# Side-chain replacements in a nanobody against a Rieske domain-containing protein

The target is a Rieske domain-containing protein: MTDWIRVCATSDLLPGEFQVAFDGDTAIAVFNIDGSLYAVEDICTHDGGELAGGPIEGFEVECPRHGAKFDLRTGEALCAPAYVPIAKFPVKIENDQVWTRDDR

The starting nanobody, numbered sequentially along its chain, is: QVQLQESGGGLVQAGGSLRLSCTTSGFTSSTHNVSWFRQAPGEEREFVGAIRYRTGKTYYADSVKGRFTISRDNAKNTFYLQMNSLKTEDTAVYYCAAKERGPYGYYYKKYWGQGTQVTVSS

Predicted complex (target, then binder):
Amino acid sequence: MTDWIRVCATSDLLPGEFQVAFDGDTAIAVFNIDGSLYAVEDICTHDGGELAGGPIEGFEVECPRHGAKFDLRTGEALCAPAYVPIAKFPVKIENDQVWTRDDR
Amino acid sequence: QVQLQESGGGLVQAGGSLRLSCTTSGFTSSTHNVSWFRQAPGEEREFVGAIRYRTGKTYYADSVKGRFTISRDNAKNTFYLQMNSLKTEDTAVYYCAAKERGPYGYYYKKYWGQGTQVTVSS
Repeated sequence: MTDWIRVCATSDLLPGEFQVAFDGDTAIAVFNIDGSLYAVEDICTHDGGELAGGPIEGFEVECPRHGAKFDLRTGEALCAPAYVPIAKFPVKIENDQVWTRDDR
Repeated sequence: QVQLQESGGGLVQAGGSLRLSCTTSGFTSSTHNVSWFRQAPGEEREFVGAIRYRTGKTYYADSVKGRFTISRDNAKNTFYLQMNSLKTEDTAVYYCAAKERGPYGYYYKKYWGQGTQVTVSS
């Protein structure tokens, strides 16, 4: 397991927002959905591009290029053209900072 | 076949600047970032920064933010690490790396250059 990395201050991640941080060369996106935080790998498993920044509906994020959707709570790929889940990562708030890590 | 080759390392005085190049070939639509790492003698390899291949958005380790900038020249298939306000602590072998998702997203392939030495003297 790697050490926790700092993502941002809690005041910089309001409901409906996301922030990206790198743990090594793993891109991790942390989303705030209605006050709860979810951390996933910021990679669409269809094309390898960025996932964060696409439309969000409920707990679903949609890849902006080809419309693949993923569940932020589980990492599950919800529709074509993606079939492989995205990685899900731990996230916590400590001392008014958001922390995550690539725990794979 | 993905290939990366660093160049531009050398000796520079503290406070100085240096630009590293990472010449690339063989990238595909599955390439998702190009990253810079560094390793000082006796230390573990340390993340320096990354550029997302599709969007060009850049990210940096806290230790180099505001001093280092990653950029690219698509015509030359080259990524750059511009290092300003160099410190003796920046002395290391610098590597570029590319991360590529395998077919259907089952796994990642990571490709490394051979490294280029940067030495910052006081």

All structures and outcomes here are computed, and none rests on a binding measurement.

## 1. H32W and Y59M

With H32W in CDR1 and Y59M in CDR2, predicted affinity falls below that of the starting design, which remains the baseline. Binder His32 lies against target Ile43 and Gly48 and hydrogen-bonds to the latter's backbone, while binder Tyr59 covers target Val20 and Phe22. The mutant cannot be placed reliably on the target, so its contacts are unknown and neither replacement can be singled out.

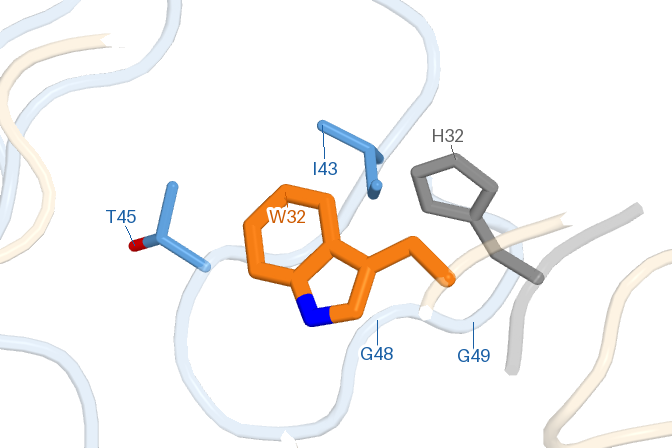
H32W is shown with the old side chain in gray, the new one in orange, and target Ile43, Thr45, Gly48 and Gly49 in blue. Only one of the repeated predictions is pictured each time, with dashes for its possible hydrogen bonds; only those that persist from model to model count as bonds in the text.

## 2. S35K, A50M, R101N and K110E

Combining S35K, A50M, R101N and K110E is predicted to be damaging. In the baseline's CDR3, Arg101 forms a salt bridge with target Glu41, as Lys110 does with target Asp25. Binder Ser35 grazes the same aspartate, and binder Ala50 meets target Phe22. No dependable binding geometry emerges for the mutant, though removing positive charge opposite acidic residues is a plausible cost.

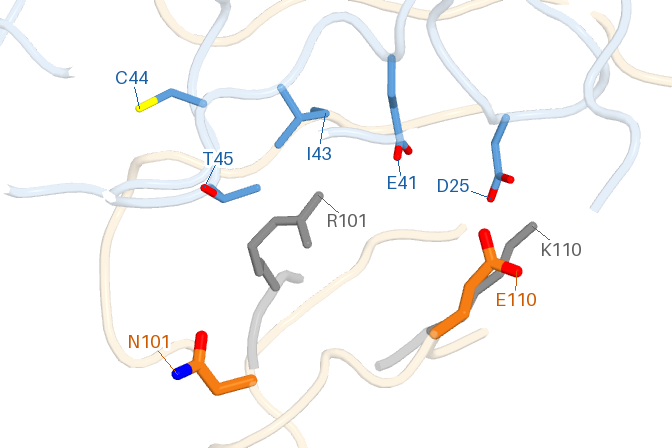
R101N and K110E are overlaid on the baseline pose near target Asp25, Glu41, Ile43 and Thr45.

## 3. R54Y

Predicted affinity rises sharply with R54Y, and this mutant becomes the baseline. Arg54 in CDR2 rests against target Arg65, bringing like charges together. Tyrosine keeps that packing, adds contact with target Gly49 and hydrogen-bonds through its backbone to target Glu50. The backbone of binder Thr55 also bonds to this glutamate, although binder Arg52 loses its salt bridge to it. Relief of repulsion probably helps in this setting, where Arg54 has no acidic partner.

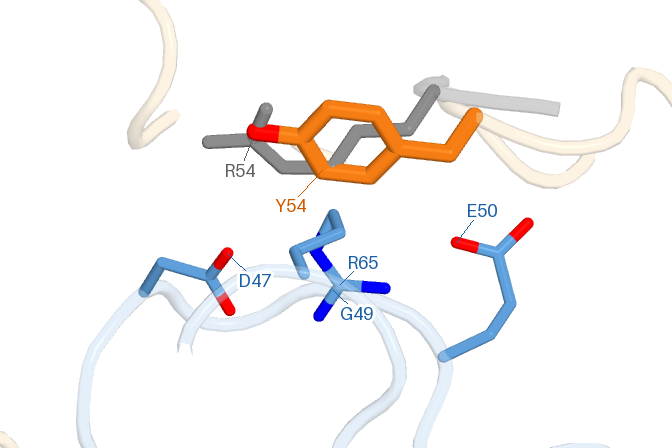
R54Y appears beside target Asp47, Gly49, Glu50 and Arg65.

## 4. N33T, S35T, Y54R and Y108E

Computed binding goes up with N33T, S35T, Y54R and Y108E, all of which are carried forward. In CDR1, glancing contacts become firm ones, with Thr33 against target Phe22 and Thr35 against target Asp25. Framework Phe37 also gains contact with target Gly24.

The other replacements look less favorable. Binder Arg54 again faces target Arg65, and position 108 in CDR3 trades a hydrogen bond to target Glu41 for a like-charge encounter. Packing by the threonine methyl groups may outweigh these apparent costs, but neither threonine is tested alone.

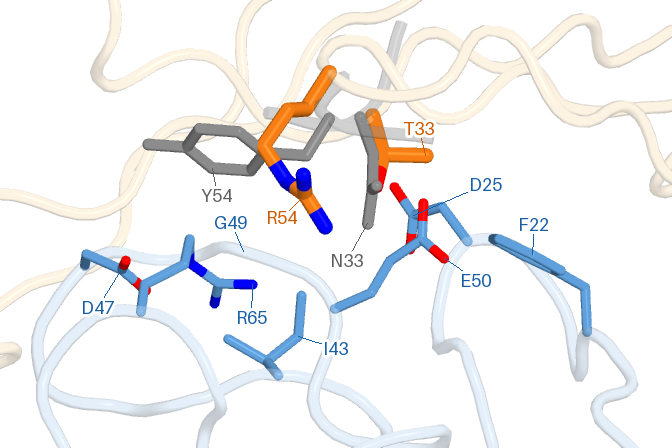
Y54R and N33T are drawn with target residues including Phe22, Asp25, Glu50 and Arg65.

## 5. T31I and K57R

The pair T31I and K57R is predicted to be advantageous and gives the new baseline. Lys57 in CDR2 has no lasting partner on the target, whereas arginine forms a salt bridge with target Glu50. Binder Arg54 also acquires a bridge to target Asp47, while binder Arg101 loses contact with target Thr45. Position 31 in CDR1 makes no stable target contact with either side chain. The new charge pairs are the likelier explanation, although an indirect effect of Ile31 remains possible.

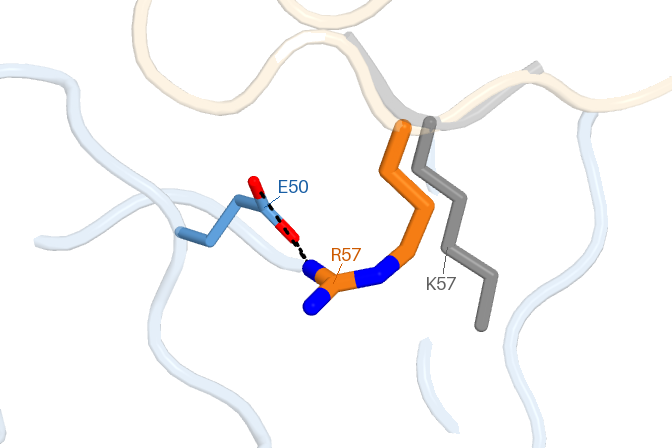
K57R is shown next to target Glu50.

## 6. R52Q and K99D

With R52Q and K99D, computed binding goes down steeply. Arg52 in CDR2 lies against target Phe22 and Glu50 and holds target Asp42 by both a salt bridge and a hydrogen bond to its backbone. Lys99 in CDR3 engages target Asp25 in much the same way. The mutant has no trustworthy modelled placement, but glutamine cannot form a salt bridge, and aspartate would be expected to repel target Asp25.

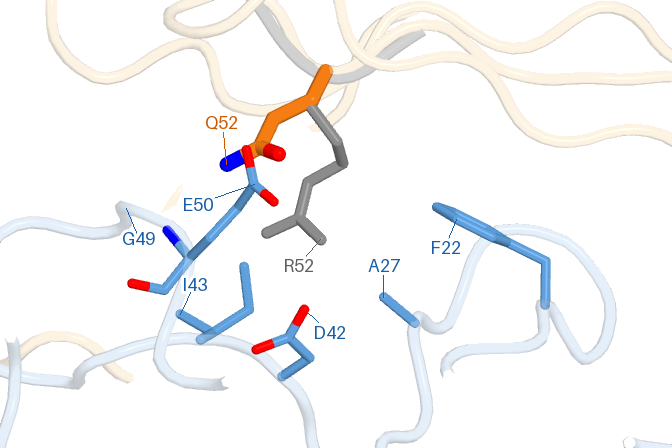
R52Q is superimposed on the baseline pose among target Phe22, Asp42, Ile43 and Glu50.

## 7. T35V, R52K, R54K and R101K

The set T35V, R52K, R54K and R101K is predicted to be severely damaging. Binder Val35 still contacts target Asp25, and binder Lys52 and Lys54 retain the bridges to target Asp42 and Asp47. However, Lys52 loses the packing against target Phe22, Lys54 loses the hydrogen bond to the target backbone, and binder Lys101 no longer pairs with target Glu41. Since net charge is unchanged, the result suggests that arginine's reach and flat guanidinium group matter at one or more of these sites.

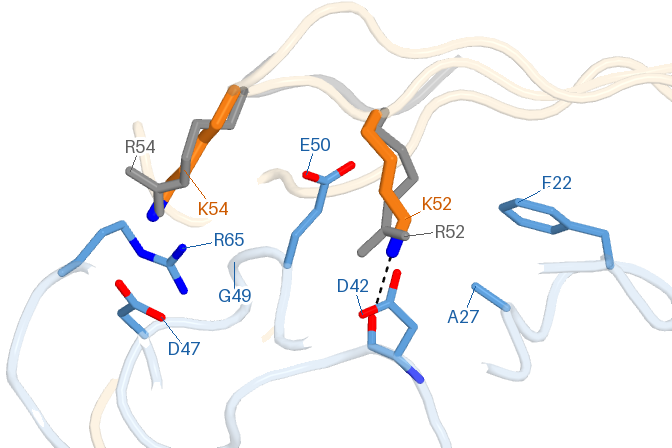
R52K and R54K appear with target Phe22, Asp42, Asp47, Glu50 and Arg65.

## 8. R52I and G105N

Predicted affinity falls far below the baseline with R52I and G105N. Binder Ile52 touches target Glu50 but gives up target Phe22 and Asp42. In CDR3, the backbone hydrogen bond from Gly105 to target Thr45 disappears, and neighboring Tyr106 leaves target Val84. A new contact between binder His32 and target Gly49 apparently does not compensate. Both altered loops lose interactions, so this mutant cannot apportion the cost.

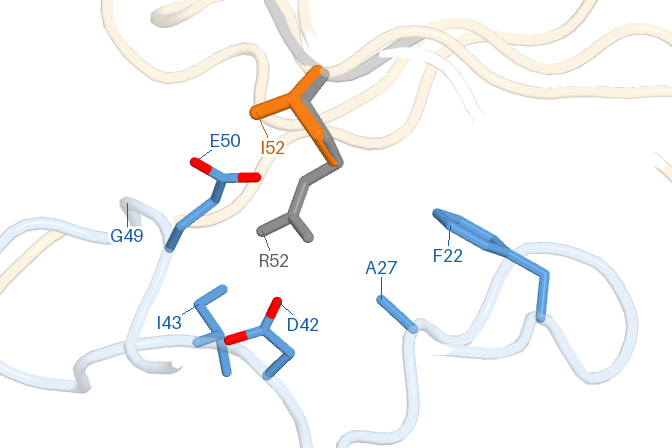
R52I is drawn among target Phe22, Asp42, Gly49 and Glu50.

## 9. Y104A

Y104A is predicted to be tolerated, with no gain that would change the baseline. Tyr104 in CDR3 only brushes target Thr45, His46, Pro81, Tyr83 and Val84. Alanine stays loosely near target Thr45, His46 and Val84. Despite its many neighbors, the aromatic ring seems to contribute little.

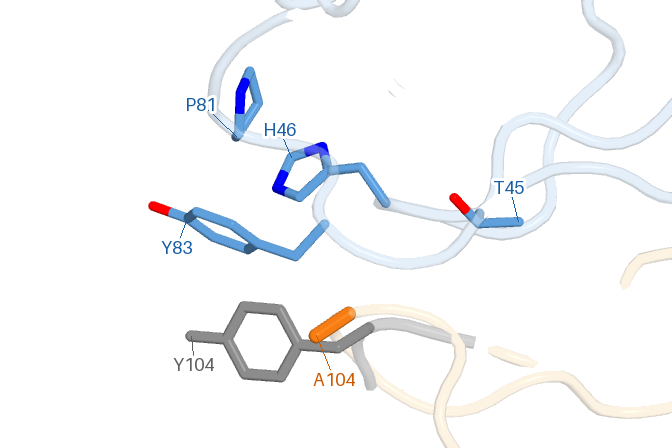
Y104A is shown near target Thr45, His46, Pro81 and Tyr83.

## 10. R54K and R57L

Computed binding goes down when R54K is paired with R57L. Binder Lys54 keeps a hydrogen bond to the backbone of target Asp47 but loses the salt bridge. Binder Leu57, being shorter and uncharged, cannot reproduce arginine's pairing with target Glu50 and finds no other stable partner. Weaker electrostatic attraction between CDR2 and this acidic target loop is a reasonable explanation.

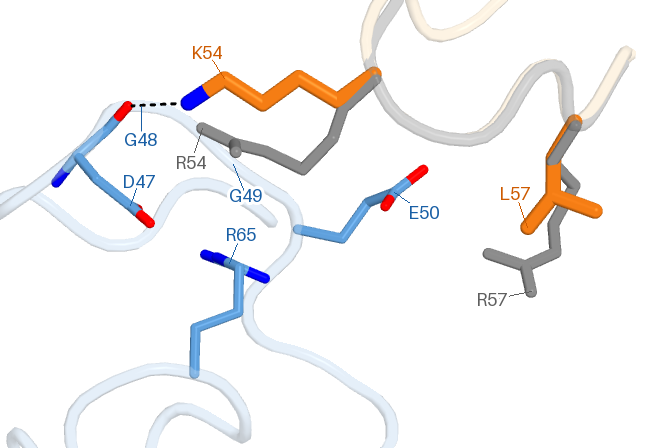
R54K and R57L appear alongside target Asp47, Gly48, Gly49, Glu50 and Arg65.

## 11. H32V, A50W, Y59F and G105T

Together, H32V, A50W, Y59F and G105T cause a large fall in predicted affinity. In the baseline binder, His32 contacts target Ile43, Ala50 and Tyr59 both meet target Phe22, and Gly105 bonds to the backbone of target Thr45. The mutant's orientation is too uncertain to assign new contacts. Tryptophan may overfill the space that alanine occupies beside target Phe22, but its effect is not isolated.

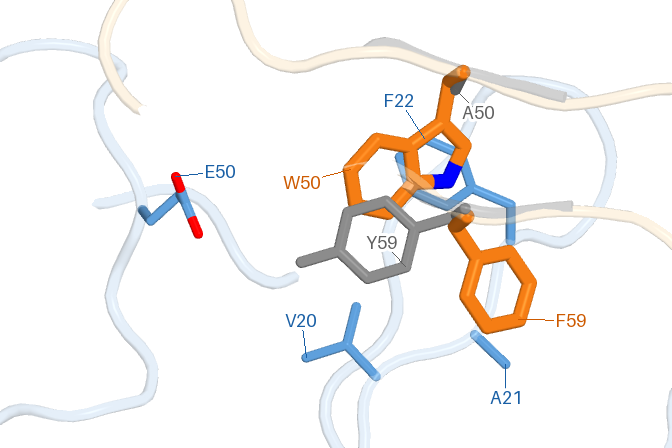
Y59F and A50W are laid onto the baseline pose beside target Val20, Ala21, Phe22 and Glu50.

## 12. R52I

On its own, R52I is predicted to be highly damaging. Isoleucine here preserves packing against target Phe22 and Glu50, but cannot supply the salt bridge or hydrogen bond to target Asp42. Elsewhere, binder Arg54 loses its bridge to target Asp47, and binder Lys99 switches its bridge from target Asp25 to Glu41. This mutant isolates the importance of Arg52 and suggests that hydrophobic contact cannot substitute for its polar interactions.

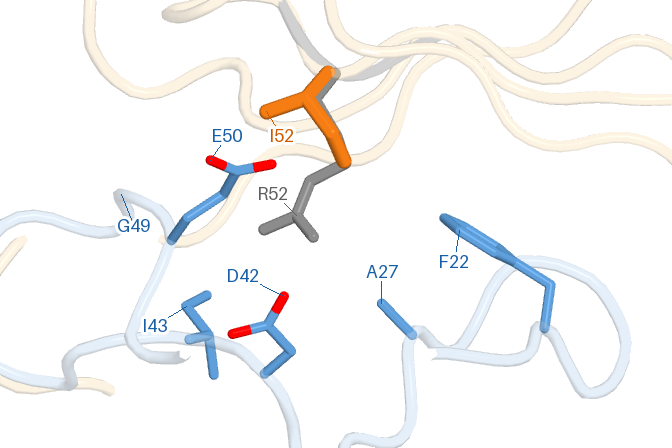
R52I is shown with target Phe22, Ala27, Asp42, Ile43 and Glu50.

## 13. R54Y and Y59L

Predicted affinity falls with R54Y and Y59L. Binder Tyr54 settles against target Gly49 and binder Leu59 still covers target Val20 and Phe22, while binder Arg52 gains a bridge to target Glu50. Unlike in mutant 3, tyrosine now displaces an arginine that is bonded to target Asp47, and it makes no backbone bond to target Glu50. This may explain the different outcome, although leucine could also be a poorer partner for target Phe22 than an aromatic ring.

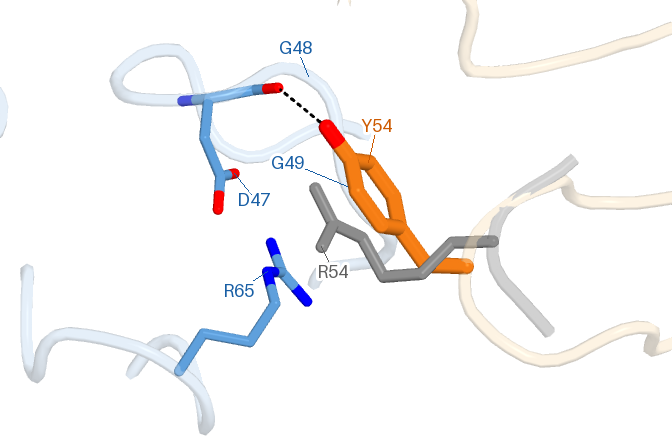
R54Y is drawn beside target Asp47, Gly48, Gly49 and Arg65.

## 14. R52L and T55D

R52L with T55D sends computed binding down sharply. Binder Leu52 only skims target Phe22, Asp42 and Glu50. Binder Thr55 hydrogen-bonds to that glutamate, whereas aspartate confronts it with another negative charge. Among the other shifts, binder His32 and Arg57 gain hydrogen bonds to the target backbone, and binder Thr35 leaves target Asp25. Losing Arg52 could account for much of the decline, with repulsion perhaps adding to it.

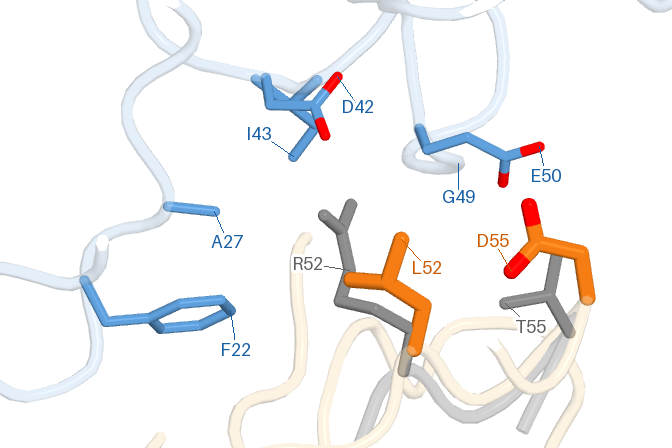
R52L and T55D appear among target Phe22, Asp42, Gly49 and Glu50.

## 15. Y104F and G105T

Predicted affinity is essentially unchanged by Y104F and G105T, and the baseline is retained. In CDR3, Phe104 comes to rest against target Tyr83, while Thr105 lacks glycine's backbone hydrogen bond to target Thr45. The gain and loss may cancel, or both may be minor.

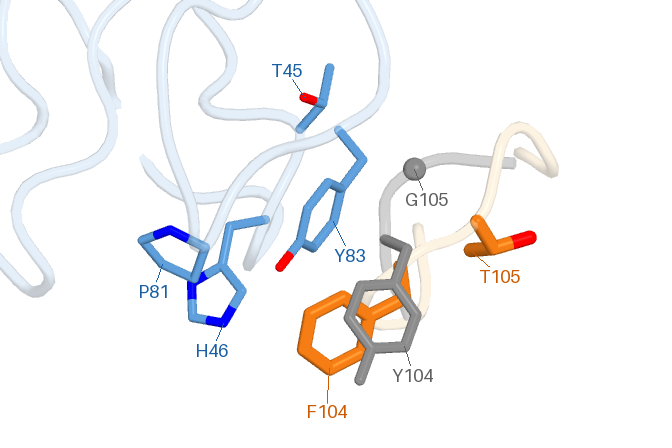
Y104F and G105T are shown with target Thr45, His46, Pro81 and Tyr83.

## 16. R54K

R54K alone is predicted to be tolerated, but brings no gain and is not carried forward. Lysine makes only light contact with target Asp47, Gly48 and Gly49. It gives up arginine's bonds to the aspartate but also escapes target Arg65, so lost attraction and relieved repulsion may balance. This points to R57L as the likelier source of the decline in mutant 10.

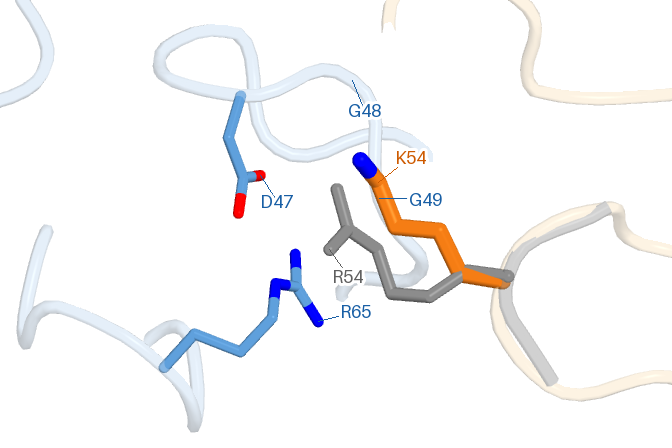
R54K is drawn near target Asp47, Gly48, Gly49 and Arg65.

## 17. H32Q, A50S, R52L and R57L

Combining H32Q, A50S, R52L and R57L is predicted to be strongly damaging. In the baseline, binder His32 and Ala50 touch target Ile43 and Phe22, respectively, and the arginines pair with target Asp42 and Glu50. No reliable arrangement of the complex is found for the mutant. The loss of both CDR2 charges is a plausible cause, consistent with mutants 10 and 12.

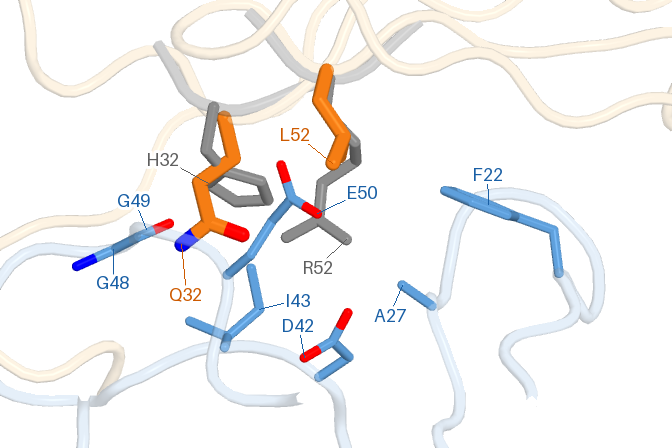
R52L and H32Q are overlaid on the baseline pose with target Phe22, Asp42, Ile43, Gly48 and Glu50.

## The resulting design and the target's preferences

Mutant 5 is the best design overall, with predicted affinity far above that of the start. It carries T31I, N33T, S35T, K57R and Y108E.

Its sequence is: QVQLQESGGGLVQAGGSLRLSCTTSGFTSSIHTVTWFRQAPGEEREFVGAIRYRTGRTYYADSVKGRFTISRDNAKNTFYLQMNSLKTEDTAVYYCAAKERGPYGYYEKKYWGQGTQVTVSS

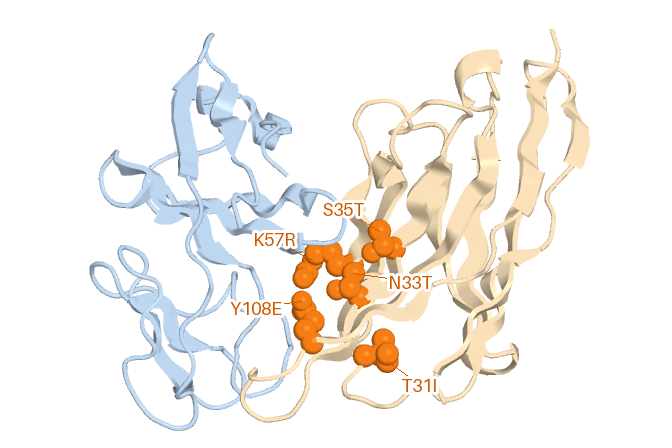
The final complex is shown with the target in pale blue, the binder in pale orange and side chains that differ from the start as orange spheres.

The predictions favor a binder that meets the target's acidic residues with well-placed positive charges. The clearest requirement is binder Arg52, which bonds to target Asp42 while lying against target Phe22 and Glu50. Every mutant lacking it has much lower computed binding, including the one with lysine there. Evidence from combined replacements also supports binder Arg57 and Thr55 opposite target Glu50, binder Arg101 opposite target Glu41, and binder Lys99 and Lys110 opposite target Asp25.

Along the target stretch from Val20 to Asp25, the favored binder combines compact side chains (Thr33, Thr35 and Ala50) with aromatic ones (Phe37, Phe47 and Tyr59), although their individual contributions are unresolved. Binder position 54 depends on its surroundings: tyrosine is strongly favored in the starting design, while arginine and lysine serve about equally in the final one. Position 104 accepts alanine, and also phenylalanine alongside Thr105.

The predictions argue most firmly against replacing binder Arg52. More tentatively, they disfavor removing the binder's positive charge at 57 or 101, placing a bulky side chain at 50, and introducing acidic residues at 55, 99 or 110, where they would face the target's own carboxylates.